The target is a DUF2169 domain-containing protein from Dyella, and the sequence here may represent a single domain of it.

Target sequence: MAMKFNPVSMQELGNACMPDQAQPGFYYRQGKEIVLVALNMAEQQAEPGPTYLCFSGERVEHRRSIPNALLIPLNSLELRFHIEGAAEQVKFTAGIAIDYYQEPALLLVDDHPHILLKDFPDEPRGDPRFHRYRLMLNLATRQVVRLSPGKTLIVFDHVVMSGQQQDVAASEKMAVLKLRPDDRGR

The binder is a helical minibinder of 69 residues, starting from: SDRVRVGEFDVTRRRLRRMQEHFEWVLRFAAENPGEGSPEQILLESFEDIPEDGEFARAYLEWRRENGL

Modelled complex:
């Protein structure tokens, strides 16, 4: 299924800026990467702070910081997903089943697209019973949220994610999202 | 295939490795939080609502015991 999302409900077009001036919910170019600045709604803080989703063309990485270098805003980036595999219906209860958390993957949660994210590699893990480390990017809100128990998910095996700016003819590959990239064929 | 028998389960080595990694997390958590229960109890609680993984977790704990782990 080809899915199209307008990633931008732009209230205003941004200017080039440094990371400390970047607006949550906006996509920027930084070097060779596309960076989404996203509020991390999964942390128990009165004021959620930003985190960064960095798309390299092959991977998406969730980072607490990015280089202190210029960000160039992208114009009305439209996301496209080319689905190349089976979709699986999975019930998320006390955690994502052991087999499903190798790499970031495309999910539908209550029919809304999300990207399942890996935990921050530098951070201590918490209580294994409560799954506090299962973060996902909500593509509609452009916020990082925690996956709630009791949800039925649709998880896609292999997806190529690309983006196209308004008035730019060429699309750009942003990431390949594979549910189980290292176990296939072994 | 690359499969391993753990009690009555015939699982991939990947699935076994994932259970081992999860139990290592449980062991660290239990050591840091002695009042939260035994590592075995915490492991089983992790999968309380996922019956297939809960049964595998029970088999995994027995498998560890049988292999002196």
């Amino acid at each position: 299924m080809a899915m199209k999302f307008n990633p931008v409900s732009m209230q205003e077009l941004g200017n080039a800026c440094m990371p400390d001036q970047a607006q949550p919910g906006f996509y920027y170019r930084q070097g060779k990467e596309i960076v989404l600045v996203a509020l991390n709604m999964a942390e128990q803080q009165a004021e959620p702070g930003p985190t960064y989703l960095c798309f390299s063309g092959e991977r998406v990485e969730h980072r607490r910081s990015i280089p202190n270098a210029l960000l160039i805003p992208l114009n009305s980036l439209e996301l496209r997903f080319h689905i190349e595999g089976a979709a699986e219906q999975v019930k998320f209860t006390a955690g994502i089943a052991i087999d499903y958390y190798q790499e970031p993957a495309l999910l539908l949660v209550d029919d809304h697209p999300h990207i399942l994210l890996k935990d921050f590699p530098d951070e201590p893990r918490g209580d294994p019973r409560f799954h506090r480390y299962r973060l996902m990017l909500n593509l509609a809100t452009r916020q990082v949220v925690r996956l709630s128990p009791g949800k039925t998910l649709i998880v896609f095996d292999h997806v190529v994610m690309s983006g196209q700016q308004q008035d730019v003819a060429a699309s750009e590959k942003m990431a390949v999202l594979k549910l189980r990239p290292d176990d296939r064929g072994r | 295939s690359d499969r391993v028998r753990v009690g009555e389960f015939d699982v991939t080595r990947r699935r076994l490795r994932r259970m081992q990694e999860h139990f290592e997390w449980v062991l660290r958590f239990a050591a840091e939080n002695p009042g939260e229960g035994s590592p075995e109890q915490i492991l089983l609680e992790s999968f309380e609502d996922i019956p297939e993984d809960g049964e595998f977790a029970r088999a995994y704990l027995e498998w560890r015991r049988e292999n002196g782990l």

The site spans two stretches of helix and loop on the target, one from Thr93 to Gln102 and another around Pro128, where a nonpolar proline ring lies among charged side chains. In the starting design, binder Trp25, Val26 and Phe29 in helix 1 gather around target Pro128, while binder Ile42 and Glu45 in helix 2 meet target Arg129. All substitutions are in the binder, and every residue numbered above 69 belongs to the target.

Both the structures and the effects on binding are computed, and neither has been checked by experiment.

## Round 1: positions 14, 25 and 29

With tyrosine in place of Arg14, glutamine in place of Trp25 and lysine in place of Phe29, all in helix 1, the variant underperforms the starting design in silico. Arg14 had formed a salt bridge with target Asp183, and both aromatic residues had rested on Pro128. The variant cannot be placed reliably, so losing those interactions is only a likely explanation. The starting design remains the running best.

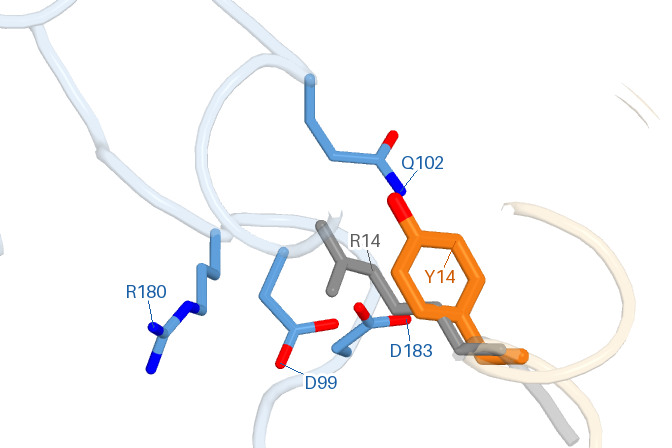
Tyrosine in place of Arg14, overlaid on the earlier pose near target Asp99 and Asp183, with the old side chain gray, the new one orange and target residues blue. Only one of the repeated predictions is pictured each time, with dashes for its possible hydrogen bonds; the text follows the consensus of the predictions, so the two can differ.

## Round 2: positions 42 and 50

Valine in place of Ile42 and histidine in place of Ile50 together underperform in silico. In the running best, Ile42 lies against target Arg129, and Ile50, in the loop after helix 2, against Thr93. No dependable pose emerges. Valine is shorter and histidine more polar, so either might weaken that packing.

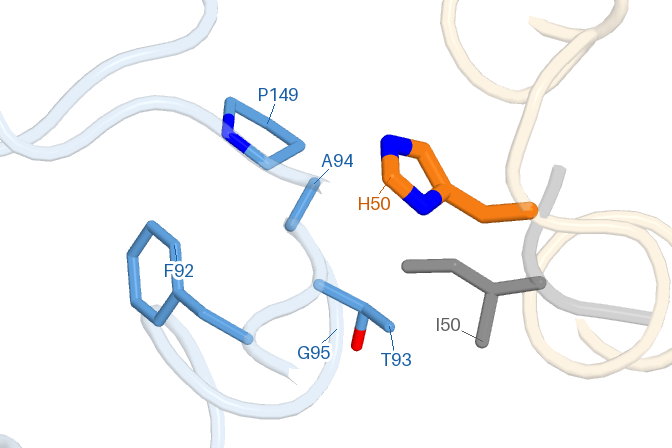
Histidine in place of Ile50, near target Thr93 and Pro149.

## Round 3: positions 25, 39 and 42

This round puts glutamate in place of Trp25, aspartate in place of Pro39 and alanine in place of Ile42, and it underperforms in silico. Trp25 had covered target Arg125, Gly126 and Pro128, whereas Pro39 in helix 2 had no stable contact. The new arrangement is uncertain, but stripping nonpolar surface from positions 25 and 42 is a plausible cost.

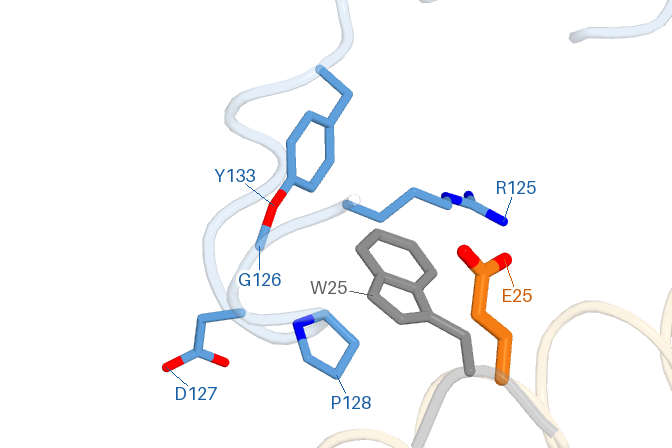
Glutamate in place of Trp25, overlaid on the earlier pose beside target Arg125, Gly126 and Pro128.

## Round 4: positions 25 and 54

Glutamate in place of Trp25, now paired with arginine in place of Gly54, also underperforms in silico. Gly54 in helix 3 had no lasting contact with the target, and the variant's placement is unresolved. An acid near target Arg125 might look attractive, but glutamate probably cannot replace the broad face of an indole ring.

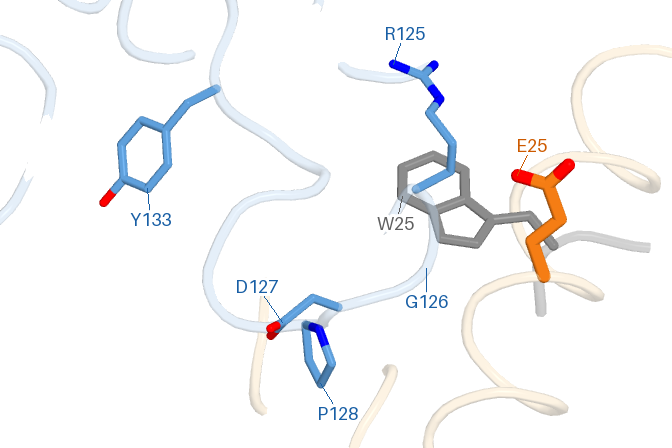
Glutamate in place of Trp25, with target Arg125 through Pro128.

## Round 5: positions 18, 22 and 55

A variant with lysine in place of Arg18, phenylalanine in place of His22 and aspartate in place of Glu55 outperforms the running best in silico. In helix 1, His22 had only grazed target Ile98 and Pro128. Phe22 packs against both and against His131, and the binder shifts on the target. Lys18 gives up the arginine's hydrogen bond to Gln102 and just brushes Ile98 and Asp99, while position 55 in helix 3 still makes no regular contact.

A hydrophobic ring between an isoleucine and a proline is the likeliest benefit, although it is not tested alone. All three substitutions carry forward.

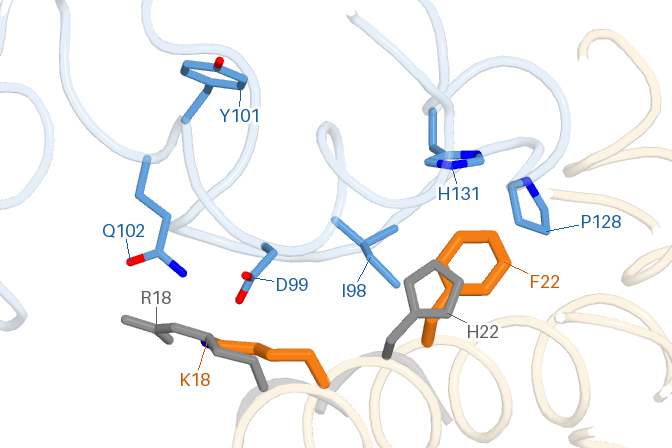
Lysine in place of Arg18 and phenylalanine in place of His22, near target Ile98, Gln102, Pro128 and His131.

## Round 6: positions 25, 54 and 69

Combining glutamate in place of Trp25, arginine in place of Gly54 and glutamine in place of Leu69 underperforms by a wide margin in silico. Of the original residues, only Trp25 had engaged the target consistently, hydrogen bonding to the Gly126 backbone and lying against Pro128 and His131. Its removal is the leading suspect, though there is no trustworthy pose to inspect.

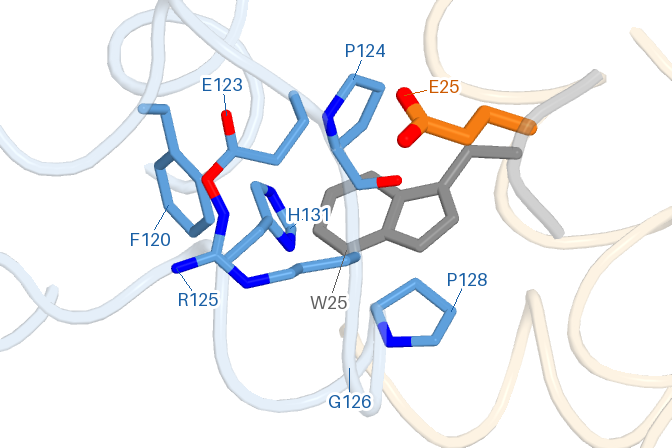
Glutamate in place of Trp25, superposed on the earlier pose near target Gly126, Pro128 and His131.

## Round 7: position 25

On its own, tyrosine in place of Trp25 underperforms in silico. Tyrosine keeps the hydrogen bond to target Gly126 and the packing on Pro128, but exchanges His131 for Arg125. The binder moves, adding a backbone hydrogen bond between its Ser46 and target Arg132 and bringing its Arg28 close to target Arg125. That meeting of positive charges, or the lost histidine contact, may outweigh the gains in this setting.

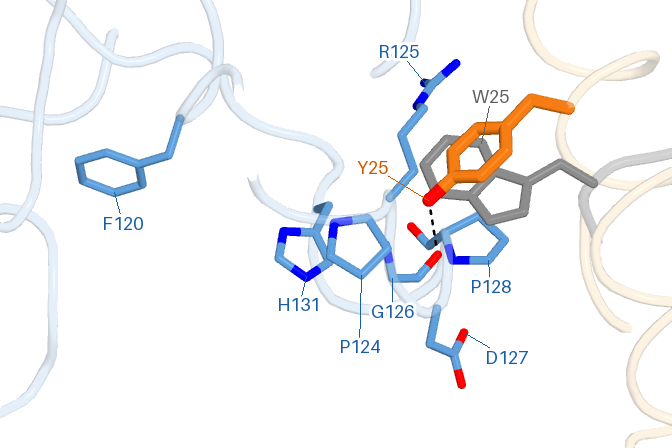
Tyrosine in place of Trp25, among target Arg125, Gly126, Pro128 and His131.

## Round 8: positions 22, 29 and 53

With arginine in place of Phe22, tryptophan in place of Phe29 and alanine in place of Asp53, the design underperforms heavily in silico. Phe22 had occupied the patch by target Ile98, Phe29 had covered Asp127 and Pro128, and Asp53 in helix 3 had hydrogen bonded to the Ala94 backbone. No reliable pose results. Charge on a nonpolar patch, a bulkier ring and a missing hydrogen bond could each contribute.

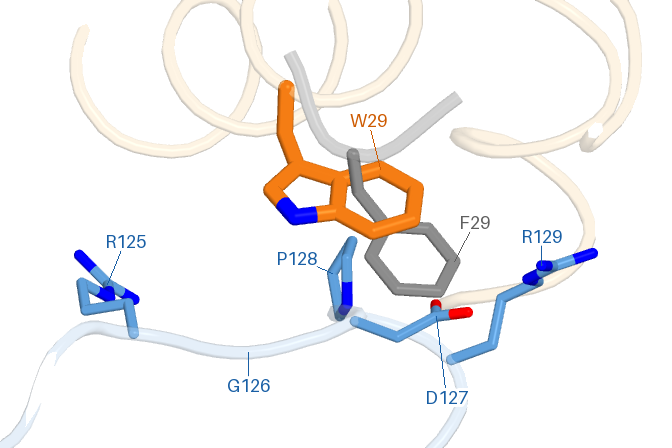
Tryptophan in place of Phe29, beside target Asp127 and Pro128.

## Round 9: positions 18 and 25

Alanine in place of Lys18 together with arginine in place of Trp25 greatly underperforms in silico. Lys18 had made only glancing contact with the target, which points to the loss of the ring against Pro128 and His131 as the larger problem. The variant's own contacts cannot be assigned with confidence.

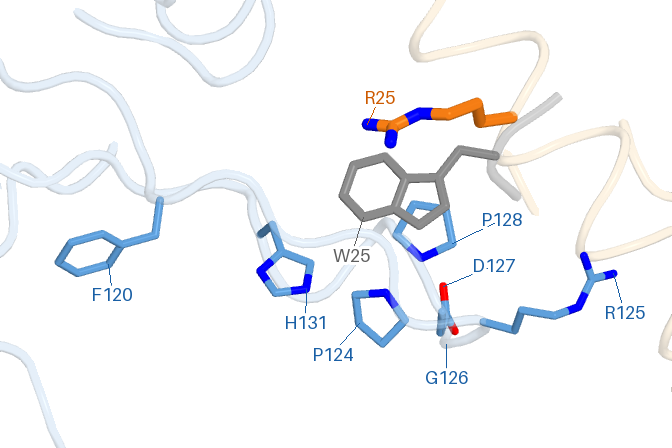
Arginine in place of Trp25, near target Arg125, Pro128 and His131.

## Round 10: position 49

A single substitution, leucine in place of Asp49, underperforms sharply in silico. From the loop after helix 2, Asp49 had leaned on target Arg132 and formed a salt bridge with it. Leucine cannot complement that positive charge, which probably explains the drop, although the resulting pose is uncertain.

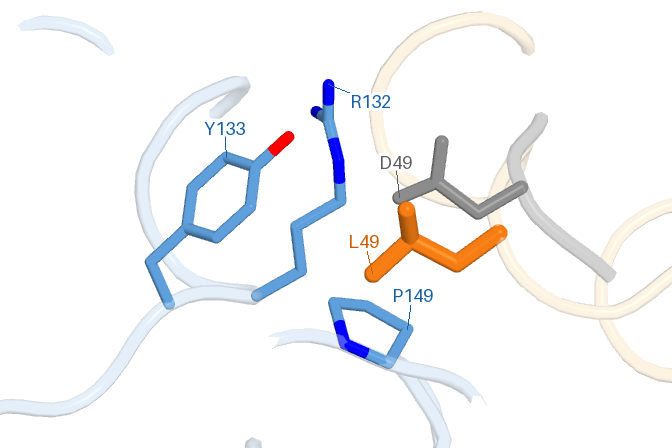
Leucine in place of Asp49, overlaid on the earlier pose by target Arg132, Tyr133 and Pro149.

## Round 11: positions 19 and 46

Isoleucine in place of Met19 and threonine in place of Ser46 together outperform the running best by a wide margin in silico. Both old residues had only skimmed the target. Now Ile19 in helix 1 packs against Ile98, and Thr46 in helix 2 against Arg129 and Arg132. As the pose adjusts, binder Lys18 meets target Asp99, binder Phe47 meets Gly95, and binder Glu45 gains a backbone hydrogen bond with Arg132.

Both new side chains branch close to the backbone, and that compact bulk may help the helices seat more snugly. Their separate shares are unknown, and both carry forward.

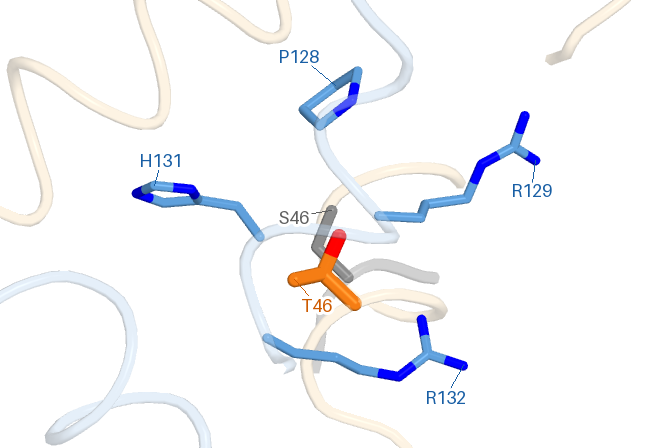
Threonine in place of Ser46, beside target Arg129 and Arg132.

## Round 12: positions 25 and 46

Glutamate in place of Trp25, with serine in place of Thr46, strongly underperforms the new running best in silico. The pair removes the ring that lay on target Pro128 and His131 and trims the side chain that met Arg129 and Arg132. Packing from both helices presumably suffers, but the variant has no well-defined placement.

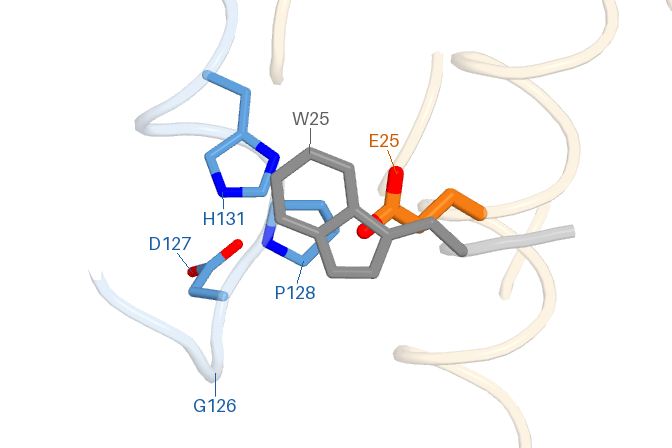
Glutamate in place of Trp25, next to target Pro128 and His131.

## Round 13: position 49

Tried on the current running best, leucine in place of Asp49 again underperforms severely in silico. This time the contacts are visible: leucine retains the aspartate's packing against target Arg132 and Pro149 and adds Tyr133, but the salt bridge is gone. Extra nonpolar contact appears to be a poor trade for charge pairing with Arg132.

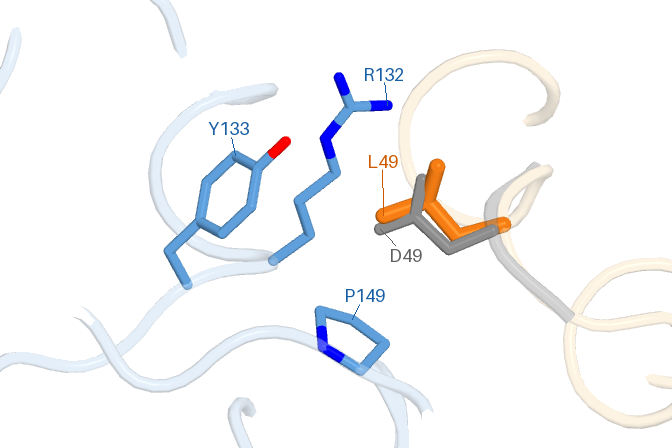
Leucine in place of Asp49, with target Arg132, Tyr133 and Pro149.

## Round 14: positions 22, 25 and 53

The variant carrying tyrosine in place of Phe22, isoleucine in place of Trp25 and valine in place of Asp53 far underperforms in silico. Both old rings had shared target Pro128 and His131, and Asp53 had touched Thr93 and bonded to the Ala94 backbone. Valine's side chain cannot make that bond, isoleucine lacks a flat face, and tyrosine adds a hydroxyl to accommodate. Without a credible pose, all remain possible causes.

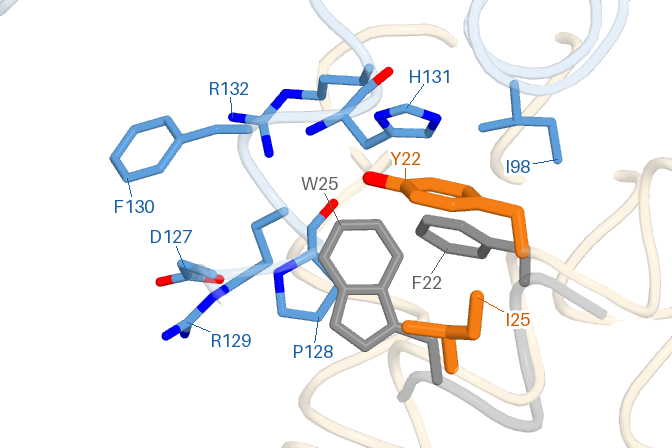
Tyrosine in place of Phe22 and isoleucine in place of Trp25, superposed on the earlier pose near target Ile98, Pro128 and His131.

## Round 15: positions 15, 45 and 50

Histidine in place of Arg15, aspartate in place of Glu45 and tyrosine in place of Ile50 jointly underperform by a large margin in silico. Position 15 in helix 1 switches from target Gly95 to Asp99. Asp45 scarcely reaches Arg129, losing the salt bridge as well as the backbone bond with Arg132. Tyr50 keeps Thr93 but leaves Pro149 and Gly150, and neighboring binder Asp49 loses its packing too. The shorter acid suggests that reach matters alongside charge, though its effect is not isolated.

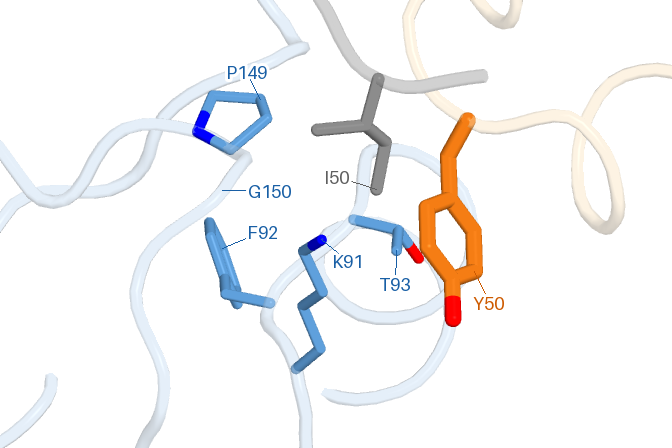
Tyrosine in place of Ile50, near target Thr93, Pro149 and Gly150.

## Round 16: positions 14, 29 and 49

With histidine in place of Arg14, tyrosine in place of Phe29 and tyrosine in place of Asp49, the design greatly underperforms in silico. His14 forfeits the arginine's salt bridges to target Asp99 and Asp182. Tyr49 touches Pro149 but abandons Arg132, and binder Ile50 comes away from Thr93. Since Tyr29 preserves the phenylalanine's contacts, the lost charge pairs are the more probable cause.

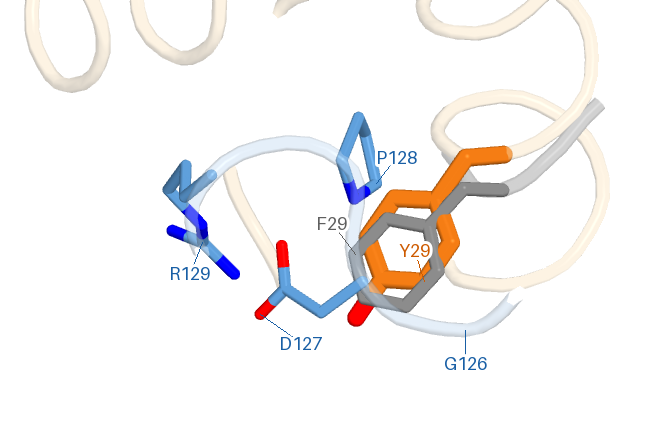
Tyrosine in place of Phe29, alongside target Gly126, Asp127 and Pro128.

## Round 17: position 46

Glutamine in place of Thr46 underperforms steeply in silico. It still lies against target Arg129 and replaces packing on Arg132 with a hydrogen bond. Next door, however, binder Glu45 loses its packing and salt bridge with Arg129. The longer side chain seems to disrupt its neighbor, at a cost not repaid even though binder Trp25 gains contact with target Asp127 and binder Glu36 escapes that residue's like charge.

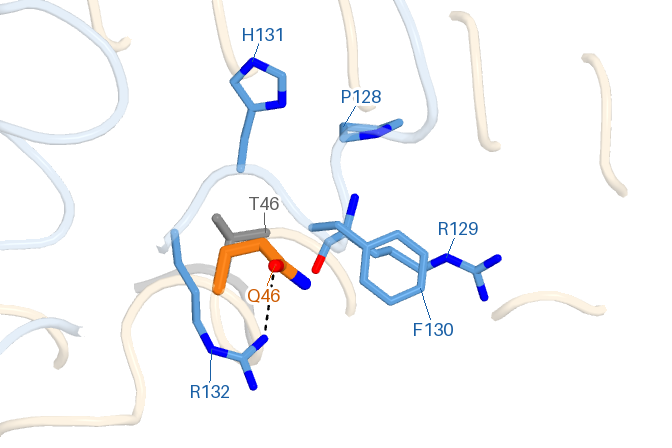
Glutamine in place of Thr46, near target Arg129 and Arg132.

## Round 18: position 25

Tyrosine in place of Trp25, again alone, now outperforms the running best in silico and is kept. Tyr25 retains the tryptophan's packing on target Pro128 and His131, adds Arg125, and hydrogen bonds to His131 and the backbones of Arg125 and Gly126. Binder Ile42 gains contact with Pro128, while Thr46 releases Arg132.

In round 7, the same substitution lost His131. The two backgrounds differ only at positions 19 and 46, so the pose that came with Ile19 and Thr46 probably lets tyrosine use both its ring and its hydroxyl.

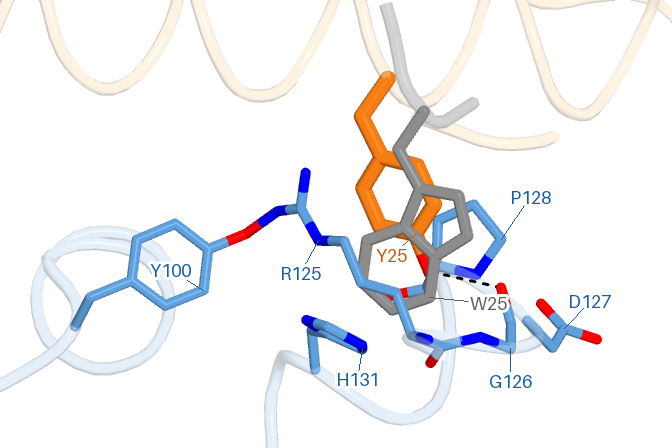
Tyrosine in place of Trp25, with target Arg125, Gly126, Pro128 and His131.

## The resulting design

The round 18 design is the best overall and far outperforms the start in silico. It carries Lys18, Ile19, Phe22, Tyr25, Thr46 and Asp55, and its interface is predicted with confidence.

Final sequence: SDRVRVGEFDVTRRRLRKIQEFFEYVLRFAAENPGEGSPEQILLETFEDIPEDGDFARAYLEWRRENGL

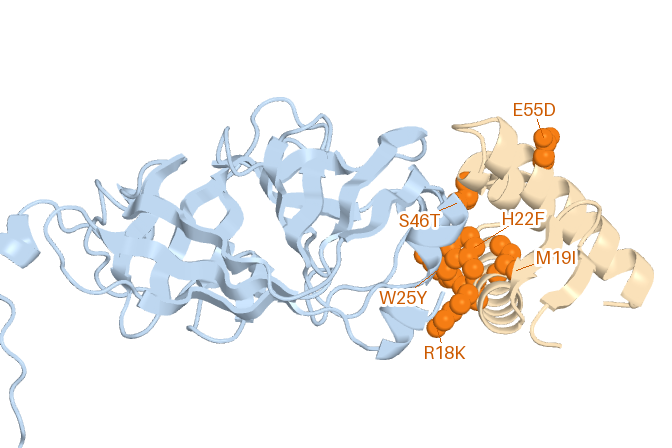
The whole final complex, with the target pale blue, the binder pale orange and side chains that differ from the start as orange spheres.

## What the target asks of a binder

The predictions favor an aromatic and nonpolar cluster around target Pro128. Binder Phe22 spans Ile98, Pro128 and His131, with Val26, Phe29 and Ile42 also around the proline. Position 25 does best with an aromatic ring, and tyrosine is preferred to tryptophan only once the branched pair Ile19 and Thr46 is present.

Around this cluster, the models favor complementary charges: binder Glu45 for target Arg129, Asp49 for Arg132, and Arg14 for Asp99. Asp49 has the most direct support. Binder Glu48 and Glu52 also pair with Arg132 and Lys91, respectively, but are never varied. Ile50 and Asp53 provide packing and a backbone hydrogen bond around target Thr93 and Ala94.

For predicted binding, the clearest things to avoid are leucine at position 49 and glutamine at 46. Charged or nonaromatic residues at 22 and 25, and a shorter acid at 45, also look unfavorable, although they appear only alongside other substitutions.